Tuning a minibinder against a bacterial CAP domain-containing protein

The starting design is an 84-residue helical minibinder that sits against a mostly helical patch of a bacterial CAP domain-containing protein.

Target: MAQQTHDLINVYRLSQELPALTFNNDVANVALEHSRNMAAGRVPFSHDGFDQRMSTLAKKIKFNTAAENVAFNQGYQDPAAIAVEGWLMSTGHLANITSDFDVTGIGVATNEKKGYYFTQIFVKTN

Starting binder: MPFEDVPLEFKFNPKMSEKDREKIKELTRKLVRLMLELGYSEETIRRFLREIEEKAMSEKEGPYFVIIIARRYLSIEELLEMFR

The two are predicted to dock like this:
Amino acid sequence: MAQQTHDLINVYRLSQELPALTFNNDVANVALEHSRNMAAGRVPFSHDGFDQRMSTLAKKIKFNTAAENVAFNQGYQDPAAIAVEGWLMSTGHLANITSDFDVTGIGVATNEKKGYYFTQIFVKTN
Amino acid sequence: MPFEDVPLEFKFNPKMSEKDREKIKELTRKLVRLMLELGYSEETIRRFLREIEEKAMSEKEGPYFVIIIARRYLSIEELLEMFR
């Protein structure tokens, strides 16, 4: 599901004449841990812990700036399309998607109730 | 009208900007051209166009919904390749 979400984000960026983002597994693993924490109820549906996630990521890759989008949905046939649509309809989330970043990672986790939590982290490495 | 070089005549929400309207038309034309190249039926292409117009009339902003609707008709790989 994370790859599908990533590809939809890049379809949108390319349609707006922006460069595609490169998927990075270290970024994706940090994003996935946040999605898992939200899905398990260990943290609220929020950006709580963003600075710590960036500190963790900084041990693995060098970057200048970062941003984060989160989404939740339940009961949809295509949870990735719903998440991307929701981000594109929101000014703040859309700003992250269309900003001058070059690397991204997406993590998706589900809970017992088939709720899907999405985290996308964007970074600029150059 | 046939689907070759057809000017798209969509009804738009009156509040939608001219910039967004033109981007919606541009993307929709590219997508219809791809569907024709892939051998999609006229019925399928007309259904796609109706969905685009329905969103264009209901939304104050685009072009995001064009890509979301197109995903129902085209694979992600086809969409990625079209815009590369």

The binder's fourth helix lays Ile76, Leu79, Leu80 and Phe83 along the target helix running from Gln4 to Ser15. From its third helix, Ile67 meets target Val11 and Ser15, while Tyr64 and Ile68 reach target Glu85, Leu88 and Met89. Its first helix adds Leu27 against target Ser15 and a hydrogen bond from Lys23 to that serine's backbone.

All structures and binding changes here are computed predictions, not lab measurements. Each variant is compared with its parent, the best design so far, and residues are the binder's unless assigned to the target.

Leu27Thr with Leu80Val is predicted to be unfavorable for binding. Both side chains get shorter: Thr27 only grazes target Ser15, and Val80 keeps target Asp7 and Val11 but loses Asn10. The Lys23 hydrogen bond also goes, and new contacts from Pro63 and Tyr64 apparently don't compensate.

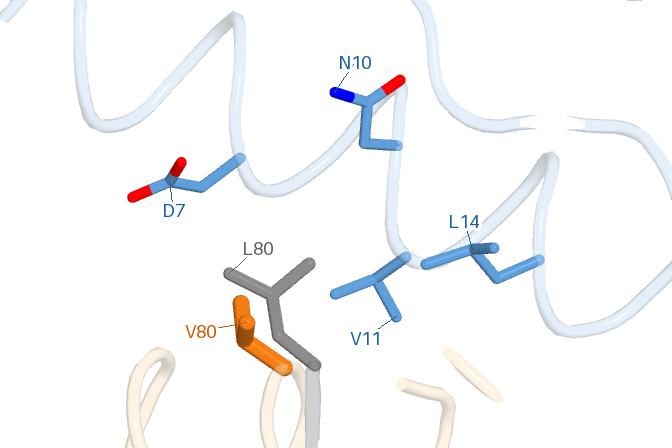
Leu80Val beside target Asp7, Asn10, Val11 and Leu14, with the old side chain gray, the new one orange and target residues blue. Dashes in these pictures mark polar contacts in a single prediction; the text follows the consensus of the predictions, so the two can differ.

The Met57Arg form is expected to perform on a par with the parent, and is not kept. Neither side chain at this second-helix position makes a lasting contact with the target, which probably explains the indifference.

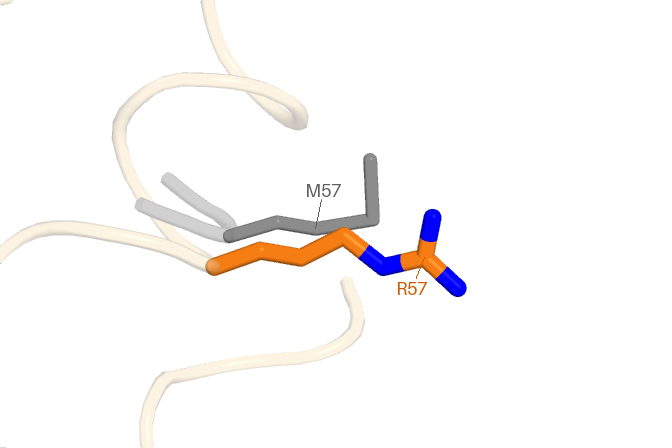
Met57Arg, with no target residue near enough to draw.

Phe83Arg makes the binder's modelled hold far looser. Phenylalanine lies against target Val11, Leu14 and Ser15, whereas the arginine variant cannot be placed reliably. A charged group is likely a poor substitute for a ring covering this largely nonpolar patch.

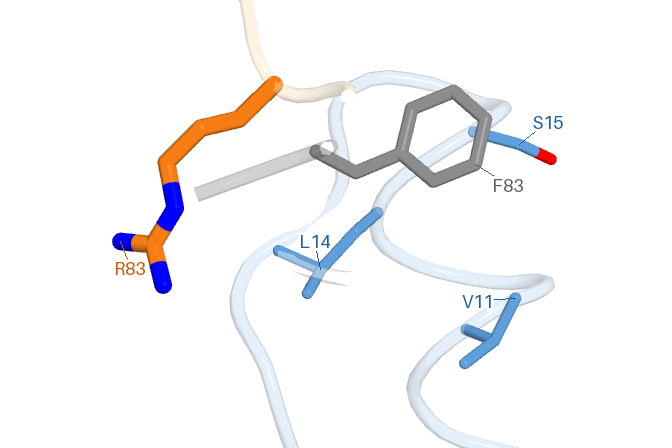
Phe83Arg with target Val11, Leu14 and Ser15.

Predicted binding by the Ile67Leu variant trails the parent's by a wide margin. Isoleucine rests on target Val11 and Ser15, but with leucine no convincing arrangement emerges. The two are equally large and both hydrophobic, so shape is the likely issue: leucine branches one carbon farther from the backbone.

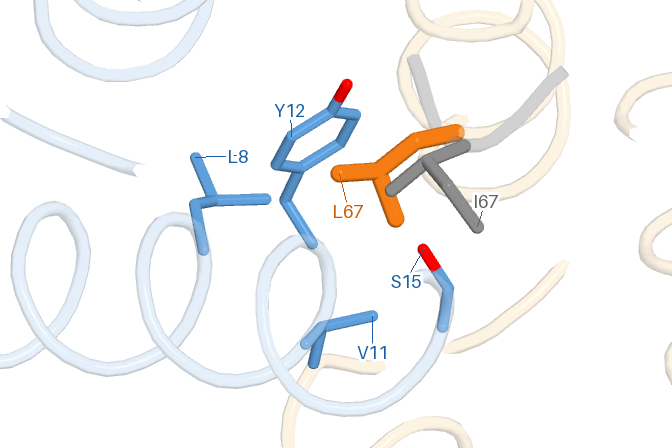
Ile67Leu among target Leu8, Val11, Tyr12 and Ser15.

With Ile68Met introduced, computed affinity rises. Methionine keeps the contact with target Glu85 and extends to target Ala81, plausibly because it is longer and more flexible. Nearby, Arg71 gains a salt bridge to target Asp78. This variant becomes the parent.

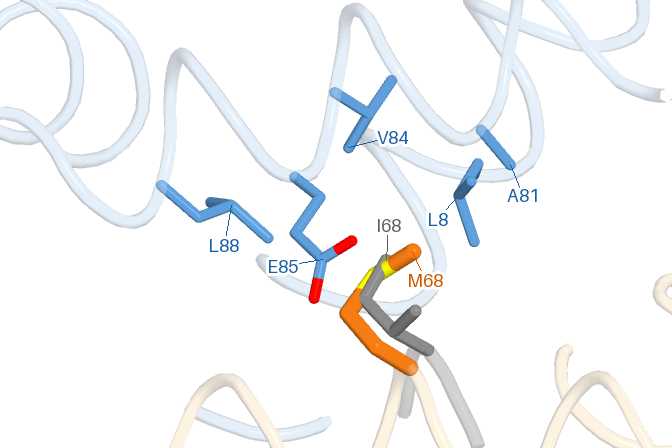
Ile68Met near target Ala81, Val84, Glu85 and Leu88.

For Leu79Ile with Phe83Glu, predicted binding strength shrinks sharply. Both original residues cover target Val11, and the variant has no dependable binding position. Charge at 83 is again a suspect, though the change at 79 may contribute.

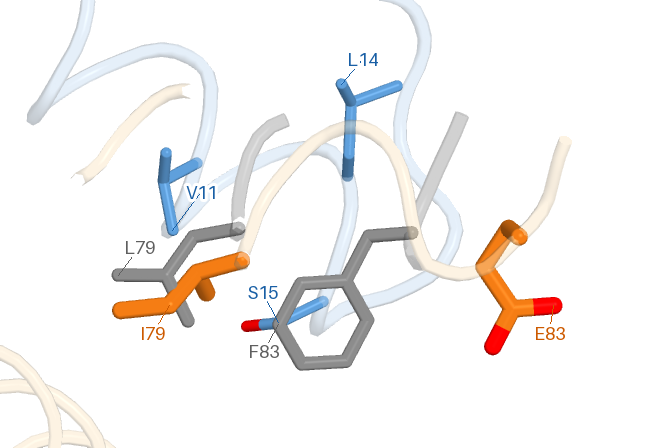
Leu79Ile and Phe83Glu laid onto the parent's pose, by target Val11, Leu14 and Ser15.

Leu27Phe plus Leu80Met is strongly unfavorable for modelled binding. Phe27 still meets target Ser15, while Met80 keeps target Val11 but trades Asp7 and Asn10 for Leu14. Lys23, Ile67 and Met68 each lose a contact too, suggesting that the pair disturbs how the binder seats.

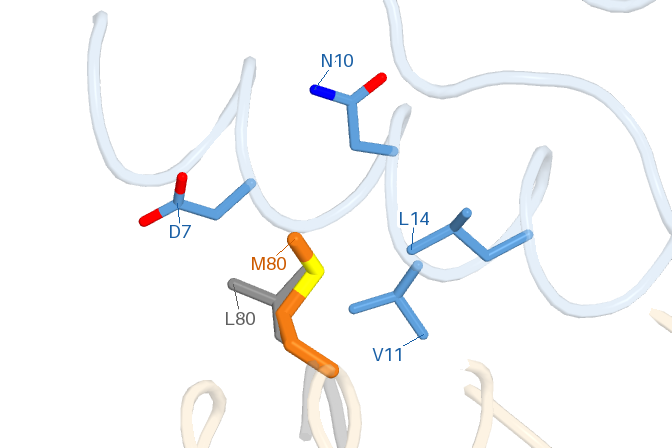
Leu80Met with target Asp7, Asn10, Val11 and Leu14.

The form carrying Arg71Ser and Phe83Tyr is predicted to perform worse than the parent. Arg71 lies against target Leu8 and Ala81 and pairs with Asp78, while little serine only brushes Leu8. Tyr83 loses target Val11, and Lys23 loses its hydrogen bond. Either mutation could be responsible.

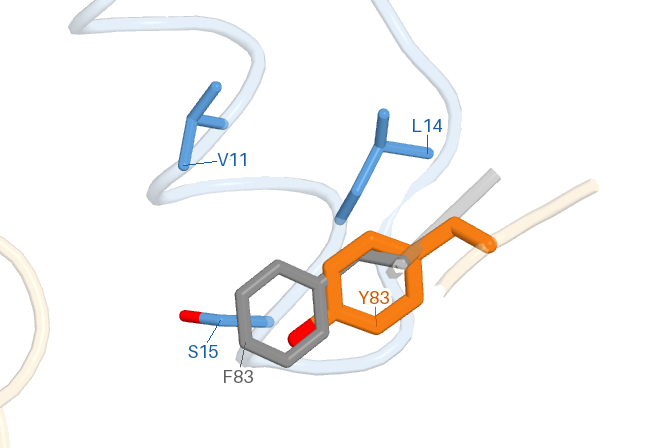
Phe83Tyr beside target Val11, Leu14 and Ser15.

Leu80Pro with Arg84Leu leaves the computed hold much looser. Leu80 normally spans target Asp7, Asn10 and Val11, while the terminal Arg84 has no stable partner. The variant gives no trustworthy complex, perhaps because proline, lacking a backbone NH, disrupts the fourth helix.

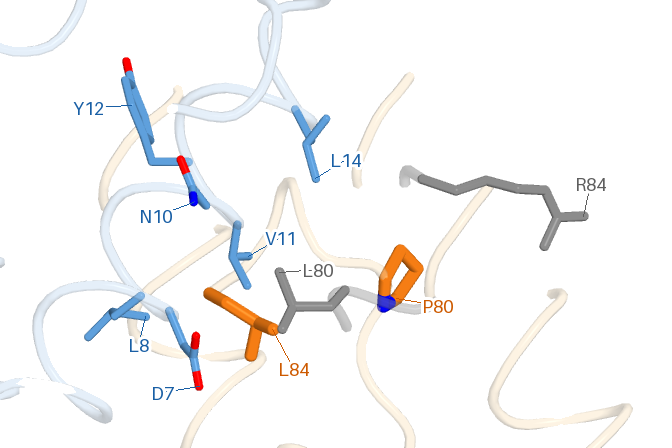
Leu80Pro and Arg84Leu laid onto the parent's pose, near target Asp7, Asn10, Val11 and Leu14.

With Lys23Arg and Pro63Val, expected binding resembles the parent's. Arginine retains the backbone hydrogen bond to target Ser15 but drops lysine's contact with target Gln16 and salt bridge to Glu17. Loop position 63 skims target Tyr12 and Gln16 either way. The lost contacts may be dispensable, but the parent stays.

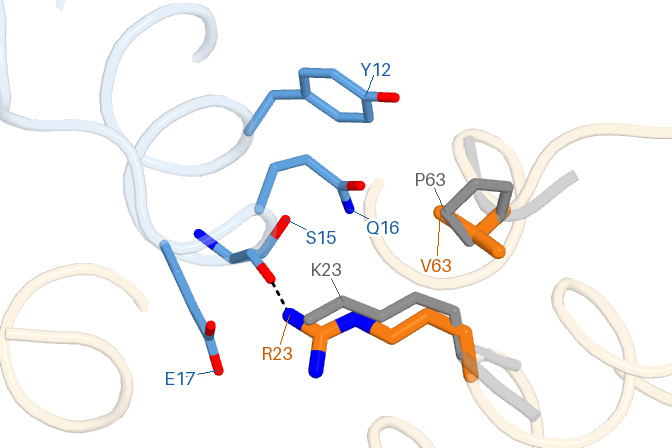
Lys23Arg and Pro63Val with target Tyr12, Ser15, Gln16 and Glu17.

With Pro63Gly and Phe83Thr introduced, predicted affinity falls steeply. The binder's placement becomes uncertain, so the new contacts cannot be read. Threonine is probably too small to replace the ring over target Val11 and Leu14, and glycine may also loosen the loop.

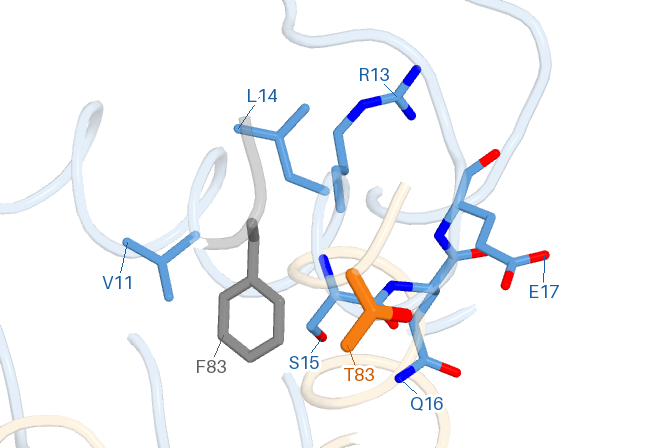
Phe83Thr laid onto the parent's pose, near target Val11, Leu14 and Ser15.

For Met57Arg with Arg71Tyr, modelled binding strength grows greatly. Tyr71 gives up the salt bridge to target Asp78, keeps target Leu8 and Ala81, and hydrogen bonds to target Gln4, which Ile76 now touches as well. Arg57 still has no regular partner and was neutral alone, so tyrosine is the likelier cause, its ring suiting the nonpolar pair and its hydroxyl a polar neighbor. Both mutations carry forward.

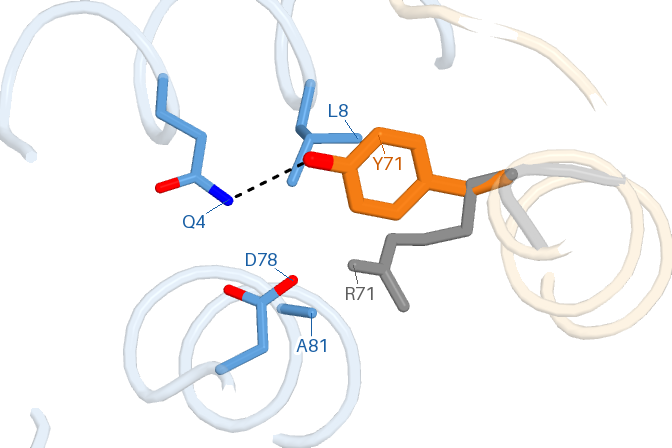
Arg71Tyr among target Gln4, Leu8, Asp78 and Ala81.

The Met82Leu form is computed to perform better than the parent, and replaces it. Neither residue at this fourth-helix position consistently touches the target, so the contacts don't explain the gain. An effect on the binder's own packing is possible.

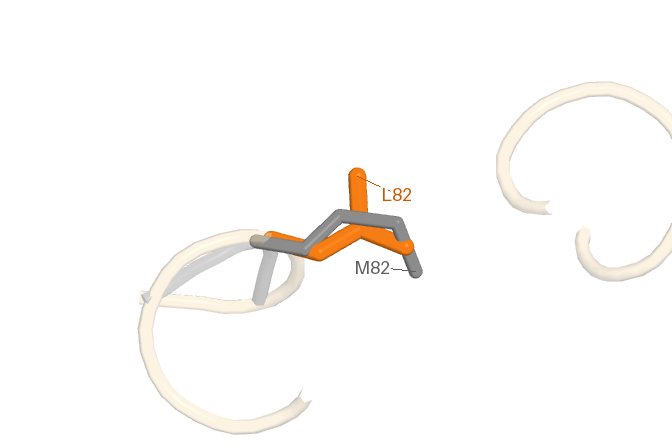
Met82Leu, with no target residue close enough to show.

Tyr71Asn with Leu79Val makes the predicted hold far looser. Asn71 retains target Leu8 but loses Ala81 and the hydrogen bond to Gln4, and Val79 scarcely reaches target Val11. Lys23, Ile76 and Leu80 also shed contacts. Both replacements seem too short, though their effects can't be separated.

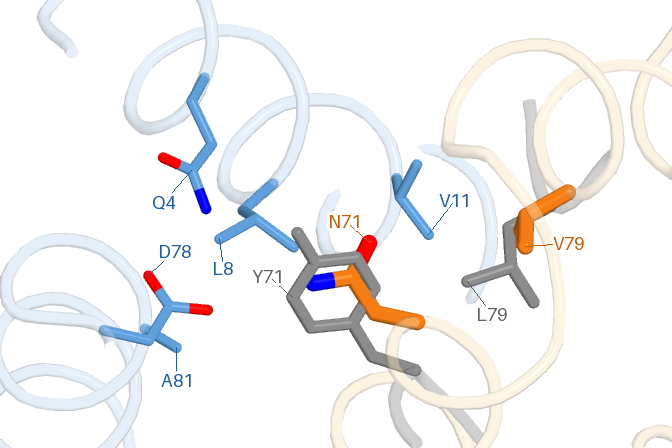
Tyr71Asn and Leu79Val with target Gln4, Leu8, Val11 and Ala81.

Modelled binding by the Ile67Val variant is much like the parent's, and it isn't adopted. Valine touches target Tyr12 in place of Val11 and Ser15. Like isoleucine, and unlike leucine, it branches at the beta carbon, which suggests that this shape matters more here than the exact partners.

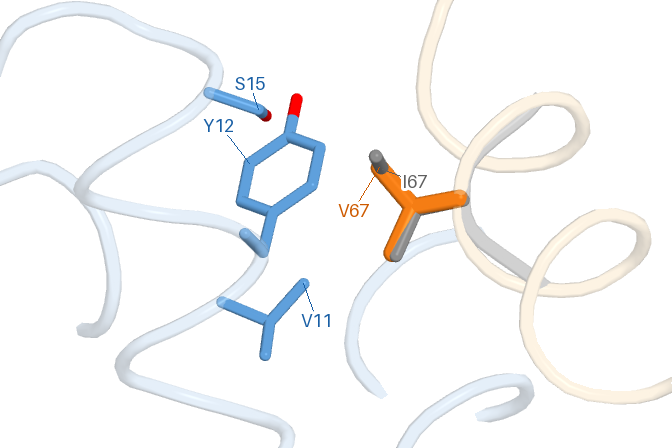
Ile67Val beside target Val11, Tyr12 and Ser15.

With Leu79Phe and Phe83Tyr in place, expected affinity drops a long way. Phe79 still meets target Val11, but Tyr83 loses it, and the Lys23 hydrogen bond disappears. Both Tyr83 variants share these losses, hinting that the added hydroxyl shifts the ring, although neither tests it alone.

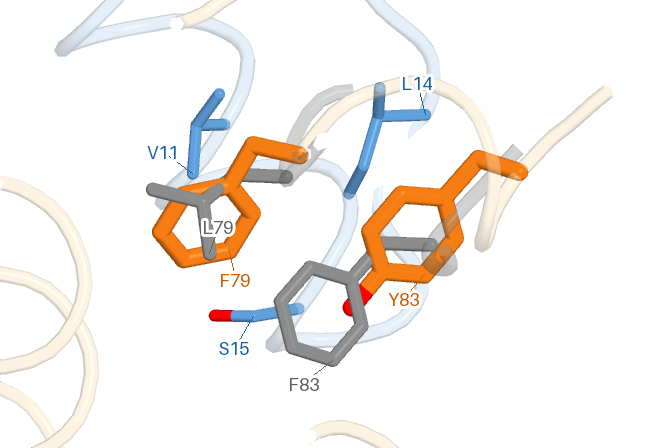
Leu79Phe and Phe83Tyr with target Val11, Leu14 and Ser15.

For Tyr64Val with Met68Ile, computed binding strength shrinks. Val64 keeps target Leu88 but exchanges Glu85 and Met89 for Tyr12 and Leu94. Ile68 keeps target Glu85 but swaps Ala81 and Leu88 for Met89, and Ile67 comes off target Val11. Undoing the helpful methionine plausibly accounts for some of the loss.

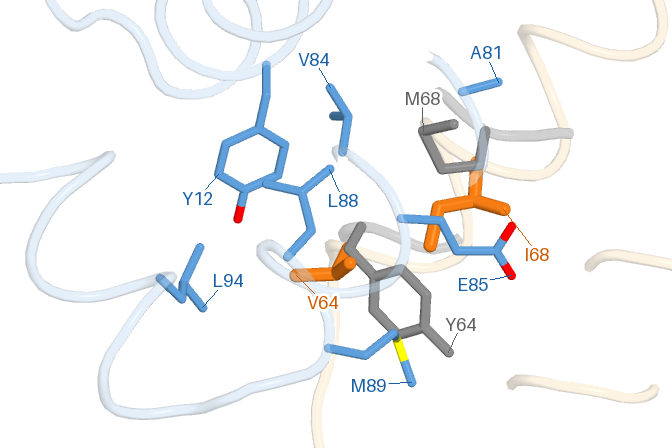
Tyr64Val and Met68Ile near target Tyr12, Ala81, Glu85, Leu88 and Met89.

Glu26Arg plus Ile76Tyr is predicted to be highly unfavorable for binding. Arg26 removes a like-charge pairing with target Glu17 but finds no lasting partner. Tyr76 keeps target Asp7 and moves from Gln4 and Leu8 to Val11, while Lys23 and Leu80 lose contacts. The bulky ring may displace the fourth helix, but the arginine can't be ruled out.

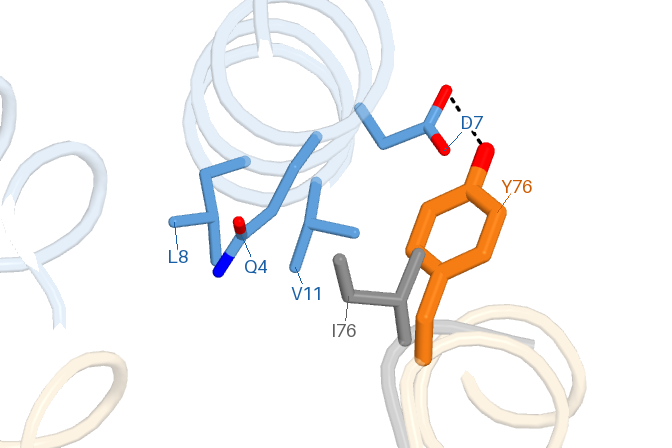
Ile76Tyr with target Gln4, Asp7, Leu8 and Val11.

The best design overall carries Met57Arg, Ile68Met, Arg71Tyr and Met82Leu, and is predicted to bind far better than the start, with a confidently modelled interface.

Final binder: MPFEDVPLEFKFNPKMSEKDREKIKELTRKLVRLMLELGYSEETIRRFLREIEEKARSEKEGPYFVIMIAYRYLSIEELLELFR

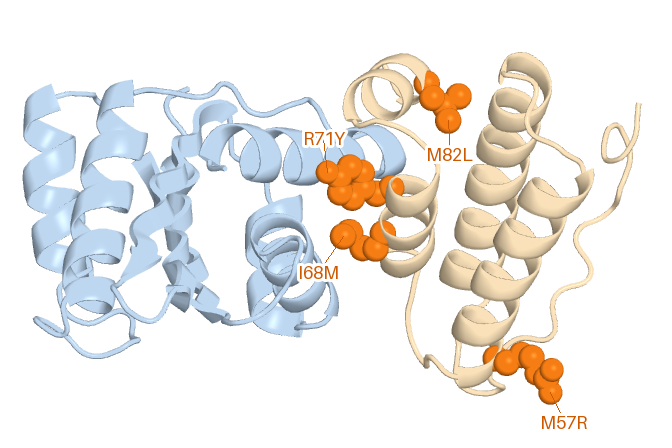
The final complex, with the target pale blue, the binder pale orange and side chains that differ from the start as orange spheres.

For this target, the predictions favor a closely fitted nonpolar cluster around its Val11: phenylalanine at binder position 83, leucines at 79 and 80, and beta-branched isoleucine or valine at 67. Beside that, they favor methionine at 68 reaching target Ala81, and tyrosine at 71 covering target Leu8 while hydrogen bonding to Gln4. Leucine is preferred at 82, away from the contacts. Ile76, Tyr64, Leu27 and a hydrogen bond donor at 23 look worth keeping, though the evidence comes only from paired mutations.

The clearest things to avoid are arginine at 83 and leucine at 67. Less directly, the predictions also disfavor other polar replacements at 83, proline in the fourth helix, short side chains at 71, and changes of size or shape at 76, 79 and 80.